# Substitutions in a minibinder against an archaeal Trm112 family protein

A surface that mixes nonpolar side chains, charged groups and exposed loops poses a problem of compensation. A binder must displace water to cover it, and any polar group buried along the way needs a new partner. The surface here belonged to a Trm112 family protein from a Nitrosopumilales archaeon.

Target sequence: MRRSMLDILACPIDKYYPLELIEIDTAEDKIIKENVIKEGILFCSQCSRFYPIIEEIPVMLPDELRDKEKDIQFLQKWQEKIPSKIIKNGNPWHL

Starting binder sequence: SREEFEELVRRFIEVVAEIKGVDPEKVEEYFYFFASKLDEREAFRILYFNFRSQAKKHGKLYEKLEEIYEEFLKLN

A model of the two together, with the target as the first chain:
């Protein structure tokens, strides 16, 4: 995900803007001269929903379209880098 | 063409709705929410990758999803 996408993305559930970005793995794209988020989280402070960024792709889906097993595995994989407000209390599910 | 893209979108929505066991109208609503924020081609690509991993559990539906995406890549 390009970092500049934060300027246009809102929570798909409650439309809250801006989302909080948690960077886990980033790189600079030398061609566009912009940071690209490879792994991370978009977090809505209004509803406490988290949206993984996996392989540069944001998982901005409503609850019924989410994959719980995949989301739990993502949280487990990056647990040491993810804030406790998400690990312990994030929606739609947490560890 | 626009008509070809819209047909691919309809097929995509139906496959995803079957994978998730939800009403196709809910998938359609979400697609157009994303498309209202992004370019429609980018929205399609992001949603395809989001559902590709979920589809892997569903054999024939996964094959349909891959066919739809291959057709999408051939459009301008």
């Amino acid at each position: 995900m390009r970092r500049s996408m934060l300027d246009i993305l809102a929570c798909p559930i409650d439309k809250y803007y801006p989302l909080e970005l948690i960077e886990i793995d980033t790189a600079e794209d030398k061609i566009i001269k912009e940071n690209v988020i490879k792994e991370g989280i978009l977090f809505c402070s209004q509803c406490s929903r988290f949206y993984p960024i996996i392989e540069e792709i944001p998982v901005m889906l409503p609850d019924e379209l989410r994959d719980k097993e995949k989301d739990i595995q993502f949280l487990q994989k990056w647990q040491e880098k993810i804030p406790s407000k998400i690990i312990k209390n994030g929606n739609p599910w947490h560890l | 063409s626009r008509e070809e893209f819209e047909e691919l979108v309809r097929r995509f929505i139906e496959v995803v709705a079957e994978i998730k066991g939800v009403d196709p109208e809910k998938v359609e609503e979400y697609f157009y929410f994303f498309a209202s924020k992004l370019d429609e081609r980018e929205a399609f690509r992001i949603l395809y990758f989001n559902f590709r991993s979920q589809a892997k559990k569903h054999g024939k539906l996964y094959e349909k999803l891959e066919e739809i995406y291959e057709e999408f890549l051939k459009l301008n």

No experimental measurements were used, and all structures and binding effects were computational predictions. The starting design, a 76-residue minibinder, could not be placed on the target with confidence. Each mutant was built from and compared with the best design up to that point, called the template. Residues belong to the binder unless assigned to the target.

## Lys37→Arg

According to the model, Lys37→Arg probably raised affinity by a large margin. The complex became well defined, with Arg37, in helix 2, hydrogen-bonded to the backbone of target Ile8. Arginine keeps the charge of lysine but offers a broader array of donors, which may have suited a backbone carbonyl better. This mutant became the template.

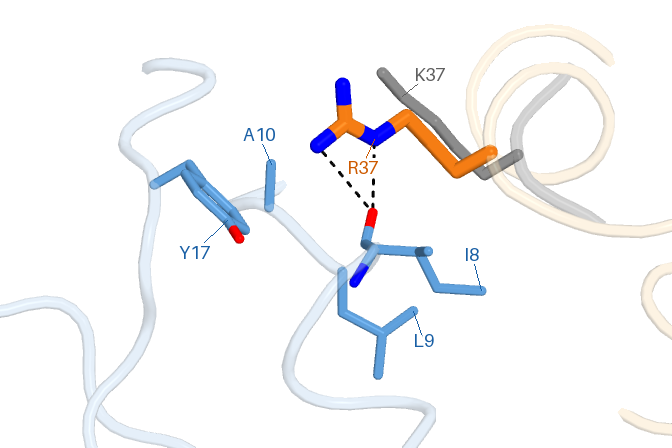
Lys37→Arg beside target Ile8, Leu9, Ala10 and Tyr17, with the old side chain gray, the new one orange and target residues blue. Only one of the repeated predictions is pictured each time, with dashes for its possible hydrogen bonds; the discussion ignores those that don't recur across predictions.

## Phe34→Leu + Asn50→His

Phe34→Leu + Asn50→His appeared, in the calculations, to compromise binding severely. In the template, Phe34 of helix 2 lay against target Met60, while Asn50 of helix 3 hydrogen-bonded to the backbone of target Pro58 and touched its Val59 and Leu61. The mutant had no reliable placement, and either substitution could have been responsible.

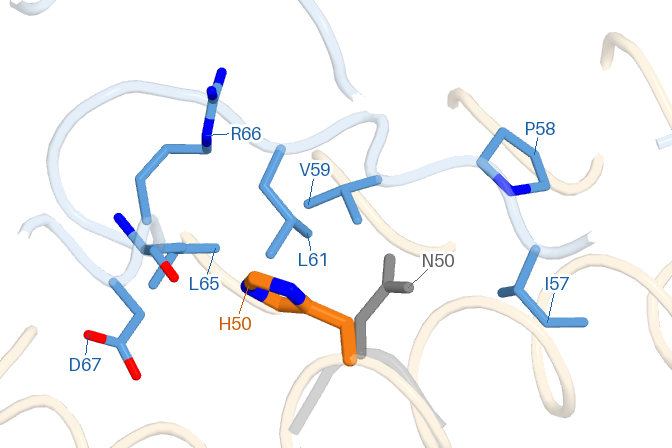
Asn50→His near target Pro58, Val59 and Leu61, with the mutant superimposed on the template's pose.

## Lys26→Val

With Lys26→Val, the design was predicted to be a far poorer binder than the template. Lys26, in helix 2, had rested against target Glu64 and formed a salt bridge with it. Valine has neither the reach nor the charge to do so, which may explain why no convincing complex emerged.

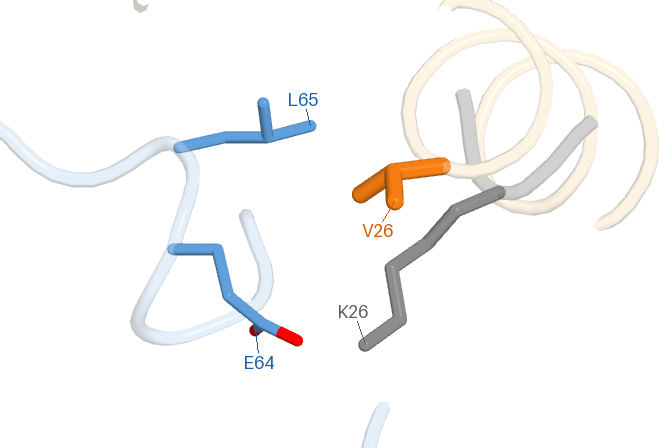
Lys26→Val beside target Glu64 and Leu65.

## Lys20→Ala

The computed effect of Lys20→Ala was a large reduction in binding, with the binder's position left uncertain. From helix 1, Lys20 had contacted target Leu65 and hydrogen-bonded to the backbone of target Arg66. Truncation to a methyl group presumably sacrificed both interactions.

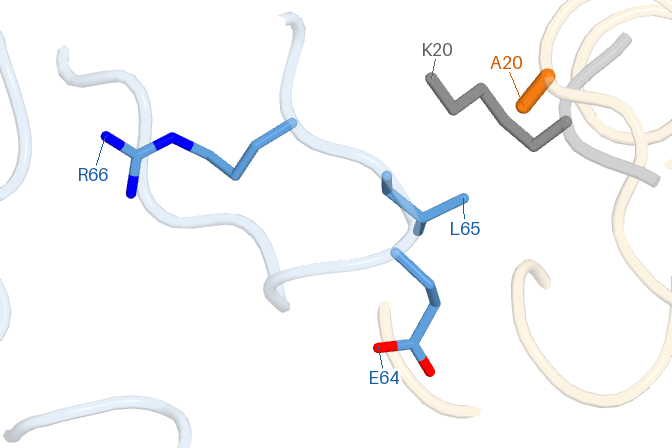
Lys20→Ala beside target Glu64, Leu65 and Arg66.

## Leu38→Tyr + Asn50→Met

The model indicated that Leu38→Tyr + Asn50→Met probably lowered affinity greatly. Leu38, in helix 2, had covered target Met5 and Ile8, where tyrosine may have been too bulky. Methionine, for its part, could not reproduce the hydrogen bond of Asn50. No dependable complex remained to distinguish these explanations.

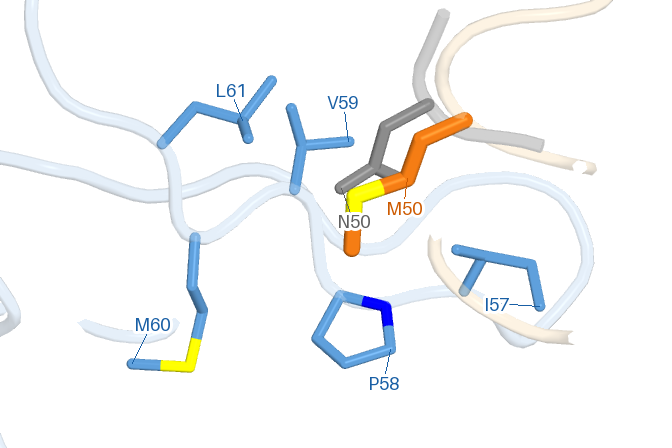
Asn50→Met beside the target segment from Ile57 to Leu61.

## Arg37→His

In the predictions, Arg37→His appeared to impair binding severely, and the defined binding mode was lost. Histidine is shorter than arginine and probably could not reach the backbone of target Ile8. Since lysine had also fared poorly, both length and the shape of the guanidinium group seemed to matter.

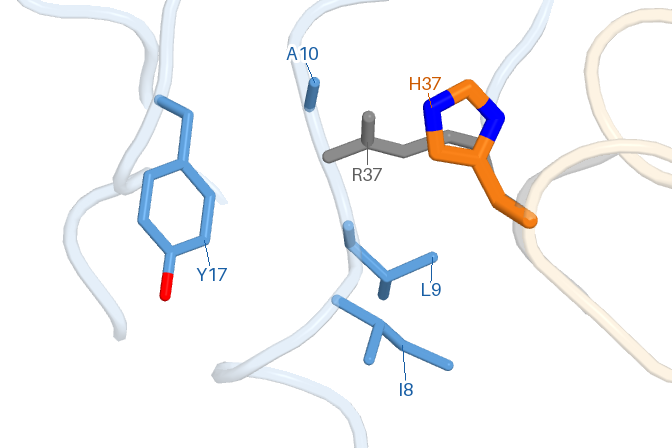
Arg37→His beside target Ile8, Leu9, Ala10 and Tyr17.

## Tyr30→His

Tyr30→His gave what was likely, by computation, a better binder than the template. Tyr30, in helix 2, had touched target Pro12, Pro62 and Leu65. His30 kept the latter two, exchanged target Pro12 for Leu61, and hydrogen-bonded to the backbone of target Met60. Phe34 also gained contact with target Leu9. The smaller ring apparently combined nonpolar contact with a well-placed polar nitrogen, and this mutant became the template.

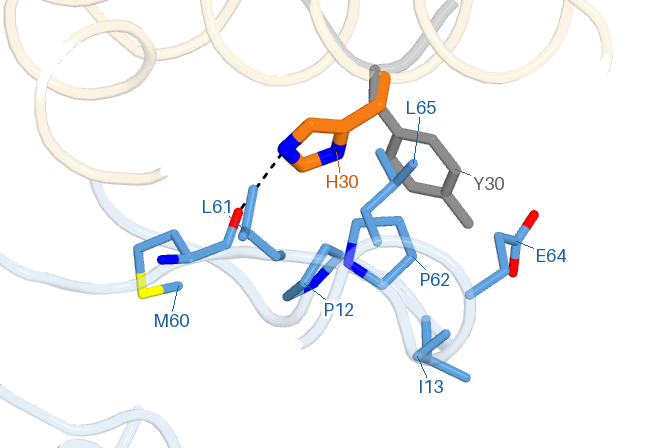
Tyr30→His among target Pro12, Met60, Leu61, Pro62 and Leu65.

## Phe12→Leu

The predicted result of Phe12→Leu was weaker binding. Neither side chain at this helix 1 position made persistent contact with the target. Elsewhere, Val22 and Val27 reached target Leu65, but Phe33 left target Cys11, Arg37 ceased to rest against target Ile8, and Gln54 lost its hydrogen bond to the backbone of target Leu65. The smaller residue may have shifted the binder's helices.

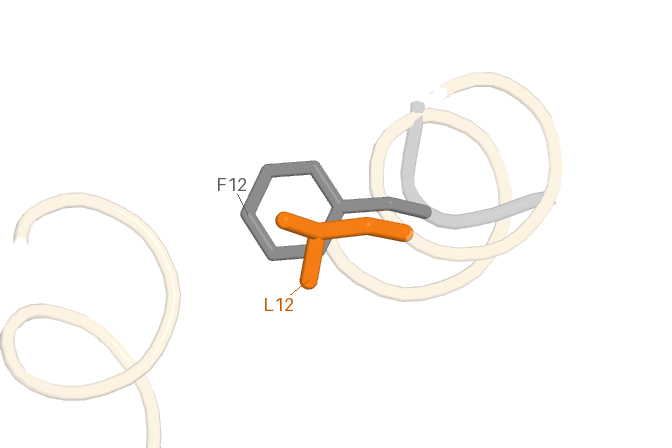
Phe12→Leu, with no target residue close enough to be drawn.

## Ile46→Val + Phe49→Tyr

As modelled, Ile46→Val + Phe49→Tyr, both in helix 3, probably lowered affinity. Val46 still met target Pro58, but Tyr49 only grazed target Ile57, against which Phe49 had rested. The return of the salt bridge between Lys26 and target Glu64 did not compensate. Looser nonpolar contact was a plausible cause, although the substitutions were not tested separately.

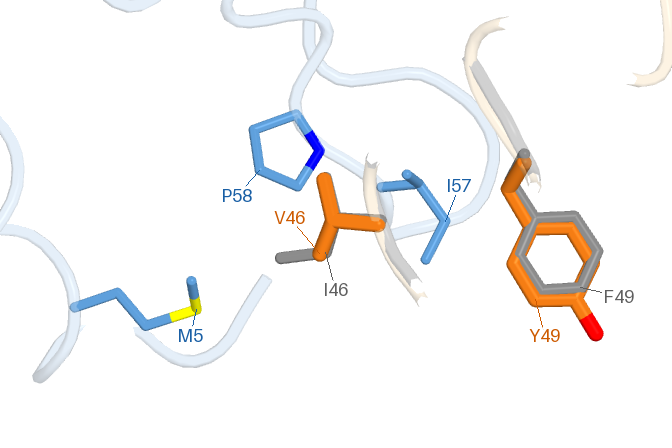
Ile46→Val + Phe49→Tyr near target Met5, Ile57 and Pro58.

## Asn50→Lys

Asn50→Lys appeared to compromise computed binding severely, leaving no trustworthy placement. It showed that replacing Asn50 alone could disrupt the modelled complex. Lysine, like histidine and methionine, is larger than asparagine, suggesting that the space beside the backbone of target Pro58 favored a compact amide.

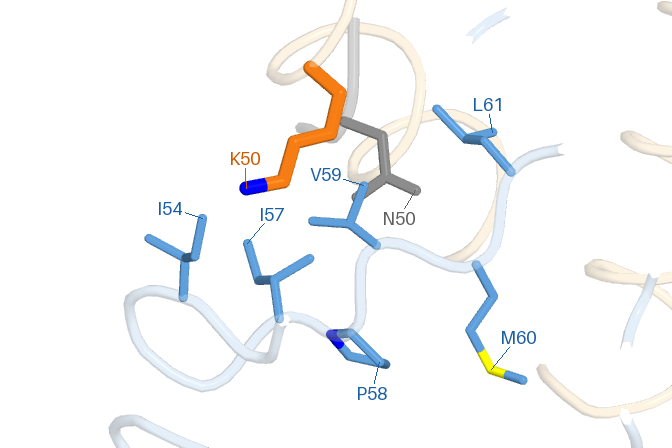
Asn50→Lys near target Ile54 and the segment from Ile57 to Leu61.

## Phe33→Arg

With Phe33→Arg, predicted binding was about on par with that of the template, which was retained. Phe33, in helix 2, had lain across target Cys11, Pro12 and Lys15, whereas Arg33 hydrogen-bonded to the backbone of target Pro12. Arg37 lost its close packing with target Ile8, Leu38 left target Met5, and Ser53 lost a hydrogen bond to target Lys70. The new bond may have offset these losses.

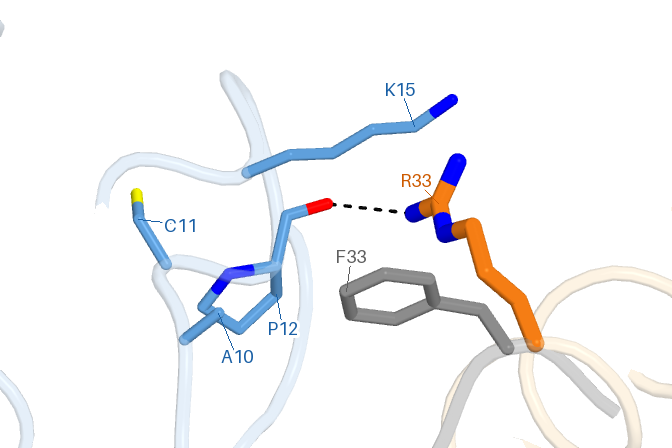
Phe33→Arg beside target Ala10, Cys11, Pro12 and Lys15.

## Lys20→Arg + Ile46→Lys

The modelled effect of Lys20→Arg + Ile46→Lys was a steep fall in binding, with no clear docking arrangement. Arginine might have fitted poorly where Lys20 met target Leu65 and Arg66, or Lys46 might have brought an unpaired charge against target Pro58. Their contributions could not be separated.

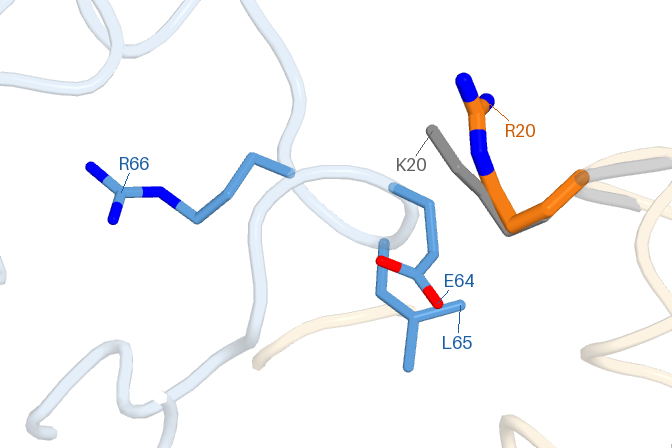
Lys20→Arg near target Glu64, Leu65 and Arg66, with the mutant overlaid on the template's pose.

## His30→Phe + Leu47→Lys

According to the model, His30→Phe + Leu47→Lys probably reduced affinity. Phe30 made broad nonpolar contact but could not hydrogen-bond to the backbone of target Met60. That role passed to Lys47 in helix 3, where leucine had only brushed target Leu61. Meanwhile, Phe33 left target Cys11 and Ile46 left target Pro58. The result was consistent with a preference for histidine at position 30, without isolating it.

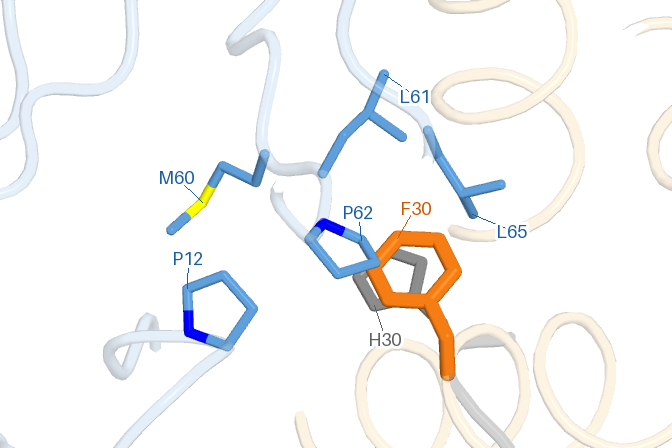
His30→Phe among target Pro12, Met60, Leu61, Pro62 and Leu65.

## Phe34→Met + Ile46→Leu

In the calculations, Phe34→Met + Ile46→Leu appeared to boost binding. Met34 kept the contact with target Met60 but gave up target Leu9, as did Leu38. Leu46 touched target Met60 as well as Pro58. In addition, His30 reached target Pro12, Phe33 reached target Ala10, and Asn50 gained a hydrogen bond to the backbone of target Met60. The reshaped nonpolar pair may have let the helices settle more closely, though neither substitution could be credited alone. Both were carried into the template.

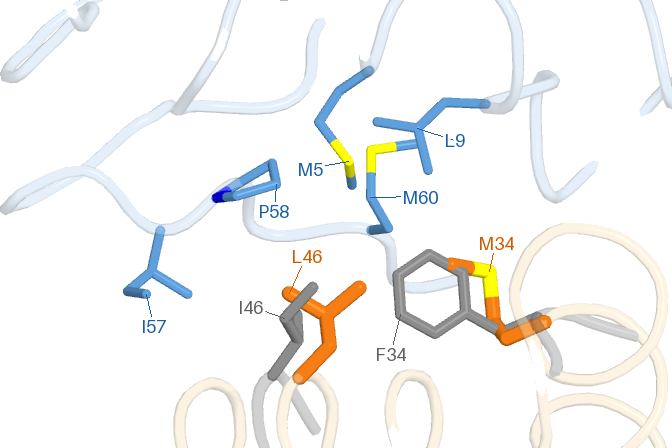
Phe34→Met + Ile46→Leu near target Met5, Leu9, Ile57, Pro58 and Met60.

## Leu47→Ile + Gln54→Glu

Leu47→Ile + Gln54→Glu gave a binder predicted to roughly match the template, and was not kept. Ile47 lost the marginal contacts of leucine. Gln54, in helix 3, had hydrogen-bonded to the backbone of target Leu65 and touched target Asp67, whereas Glu54 put a like charge near that aspartate. Val22 and Arg37 gained contacts with target Leu65 and Ala10, respectively, while the recent gains of His30 and Asn50 disappeared. These contacts did not readily explain the neutral outcome.

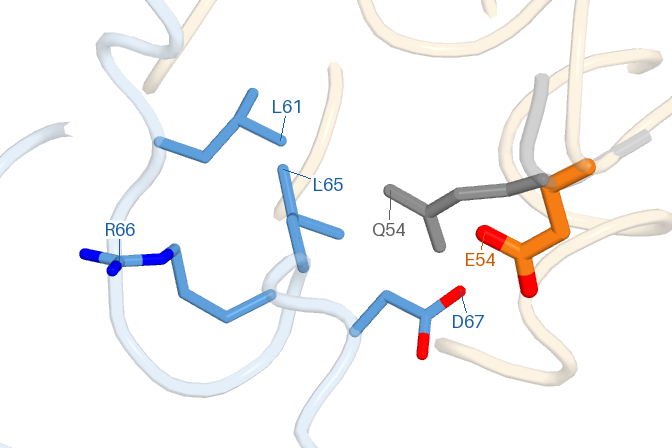
Gln54→Glu near target Leu61, Leu65, Arg66 and Asp67.

## Glu70→Arg

Glu70→Arg left computed binding essentially as it was, and the template was retained. Neither residue at this helix 4 position engaged the target steadily, so the charge reversal presumably went unfelt at the interface.

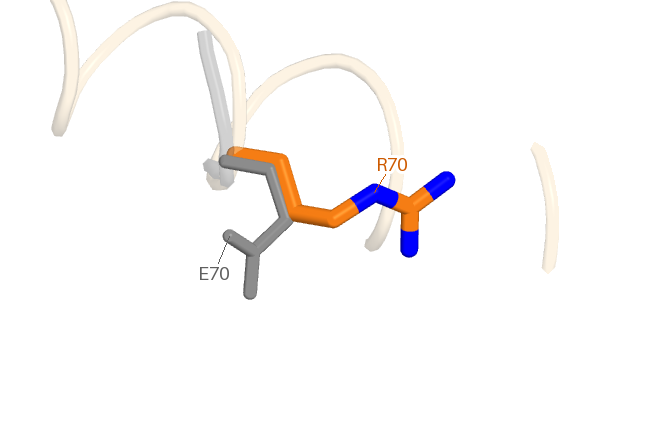
Glu70→Arg, with no target residue near enough to be shown.

## The final design

The best design carried Tyr30→His + Phe34→Met + Lys37→Arg + Ile46→Leu. It formed a confidently modelled interface and was predicted to bind far better than the starting design.

Final binder sequence: SREEFEELVRRFIEVVAEIKGVDPEKVEEHFYFMASRLDEREAFRLLYFNFRSQAKKHGKLYEKLEEIYEEFLKLN

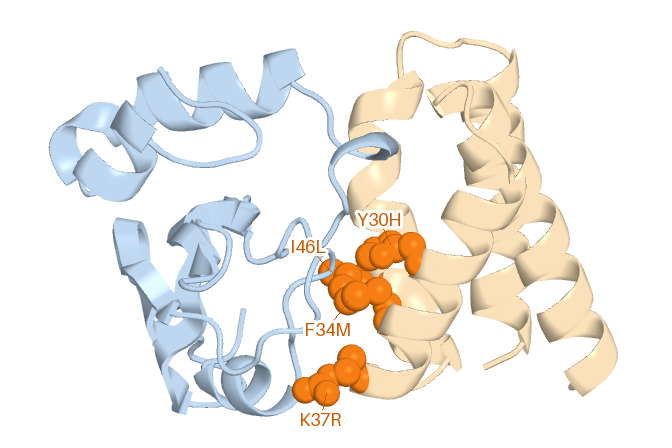
The final complex, with the target pale blue, the binder pale orange and side chains that differ from the start shown as orange spheres.

## What the predictions favored

The predictions favored side chains that could hydrogen-bond to the target's backbone: Arg37 to target Ile8, His30 to target Met60, Asn50 to target Pro58 and Met60, and Lys20 to target Arg66. They also favored a long, positive side chain at position 26, beside target Glu64, although the final model showed contact there without a salt bridge.

Nonpolar residues filled in around these anchors. Met34 and Leu46 met target Met60, Leu38 covered target Met5 and Ile8, and Phe51 lay against target Leu61 and Leu65. Positions 33 and 54 touched the target but seemed more tolerant, as did the noncontacting position 70.

The changes to avoid, by these predictions, were shortening Lys20 or Lys26, replacing Arg37 with lysine or histidine, enlarging Asn50, and shrinking Phe12, which mattered despite lying away from the target.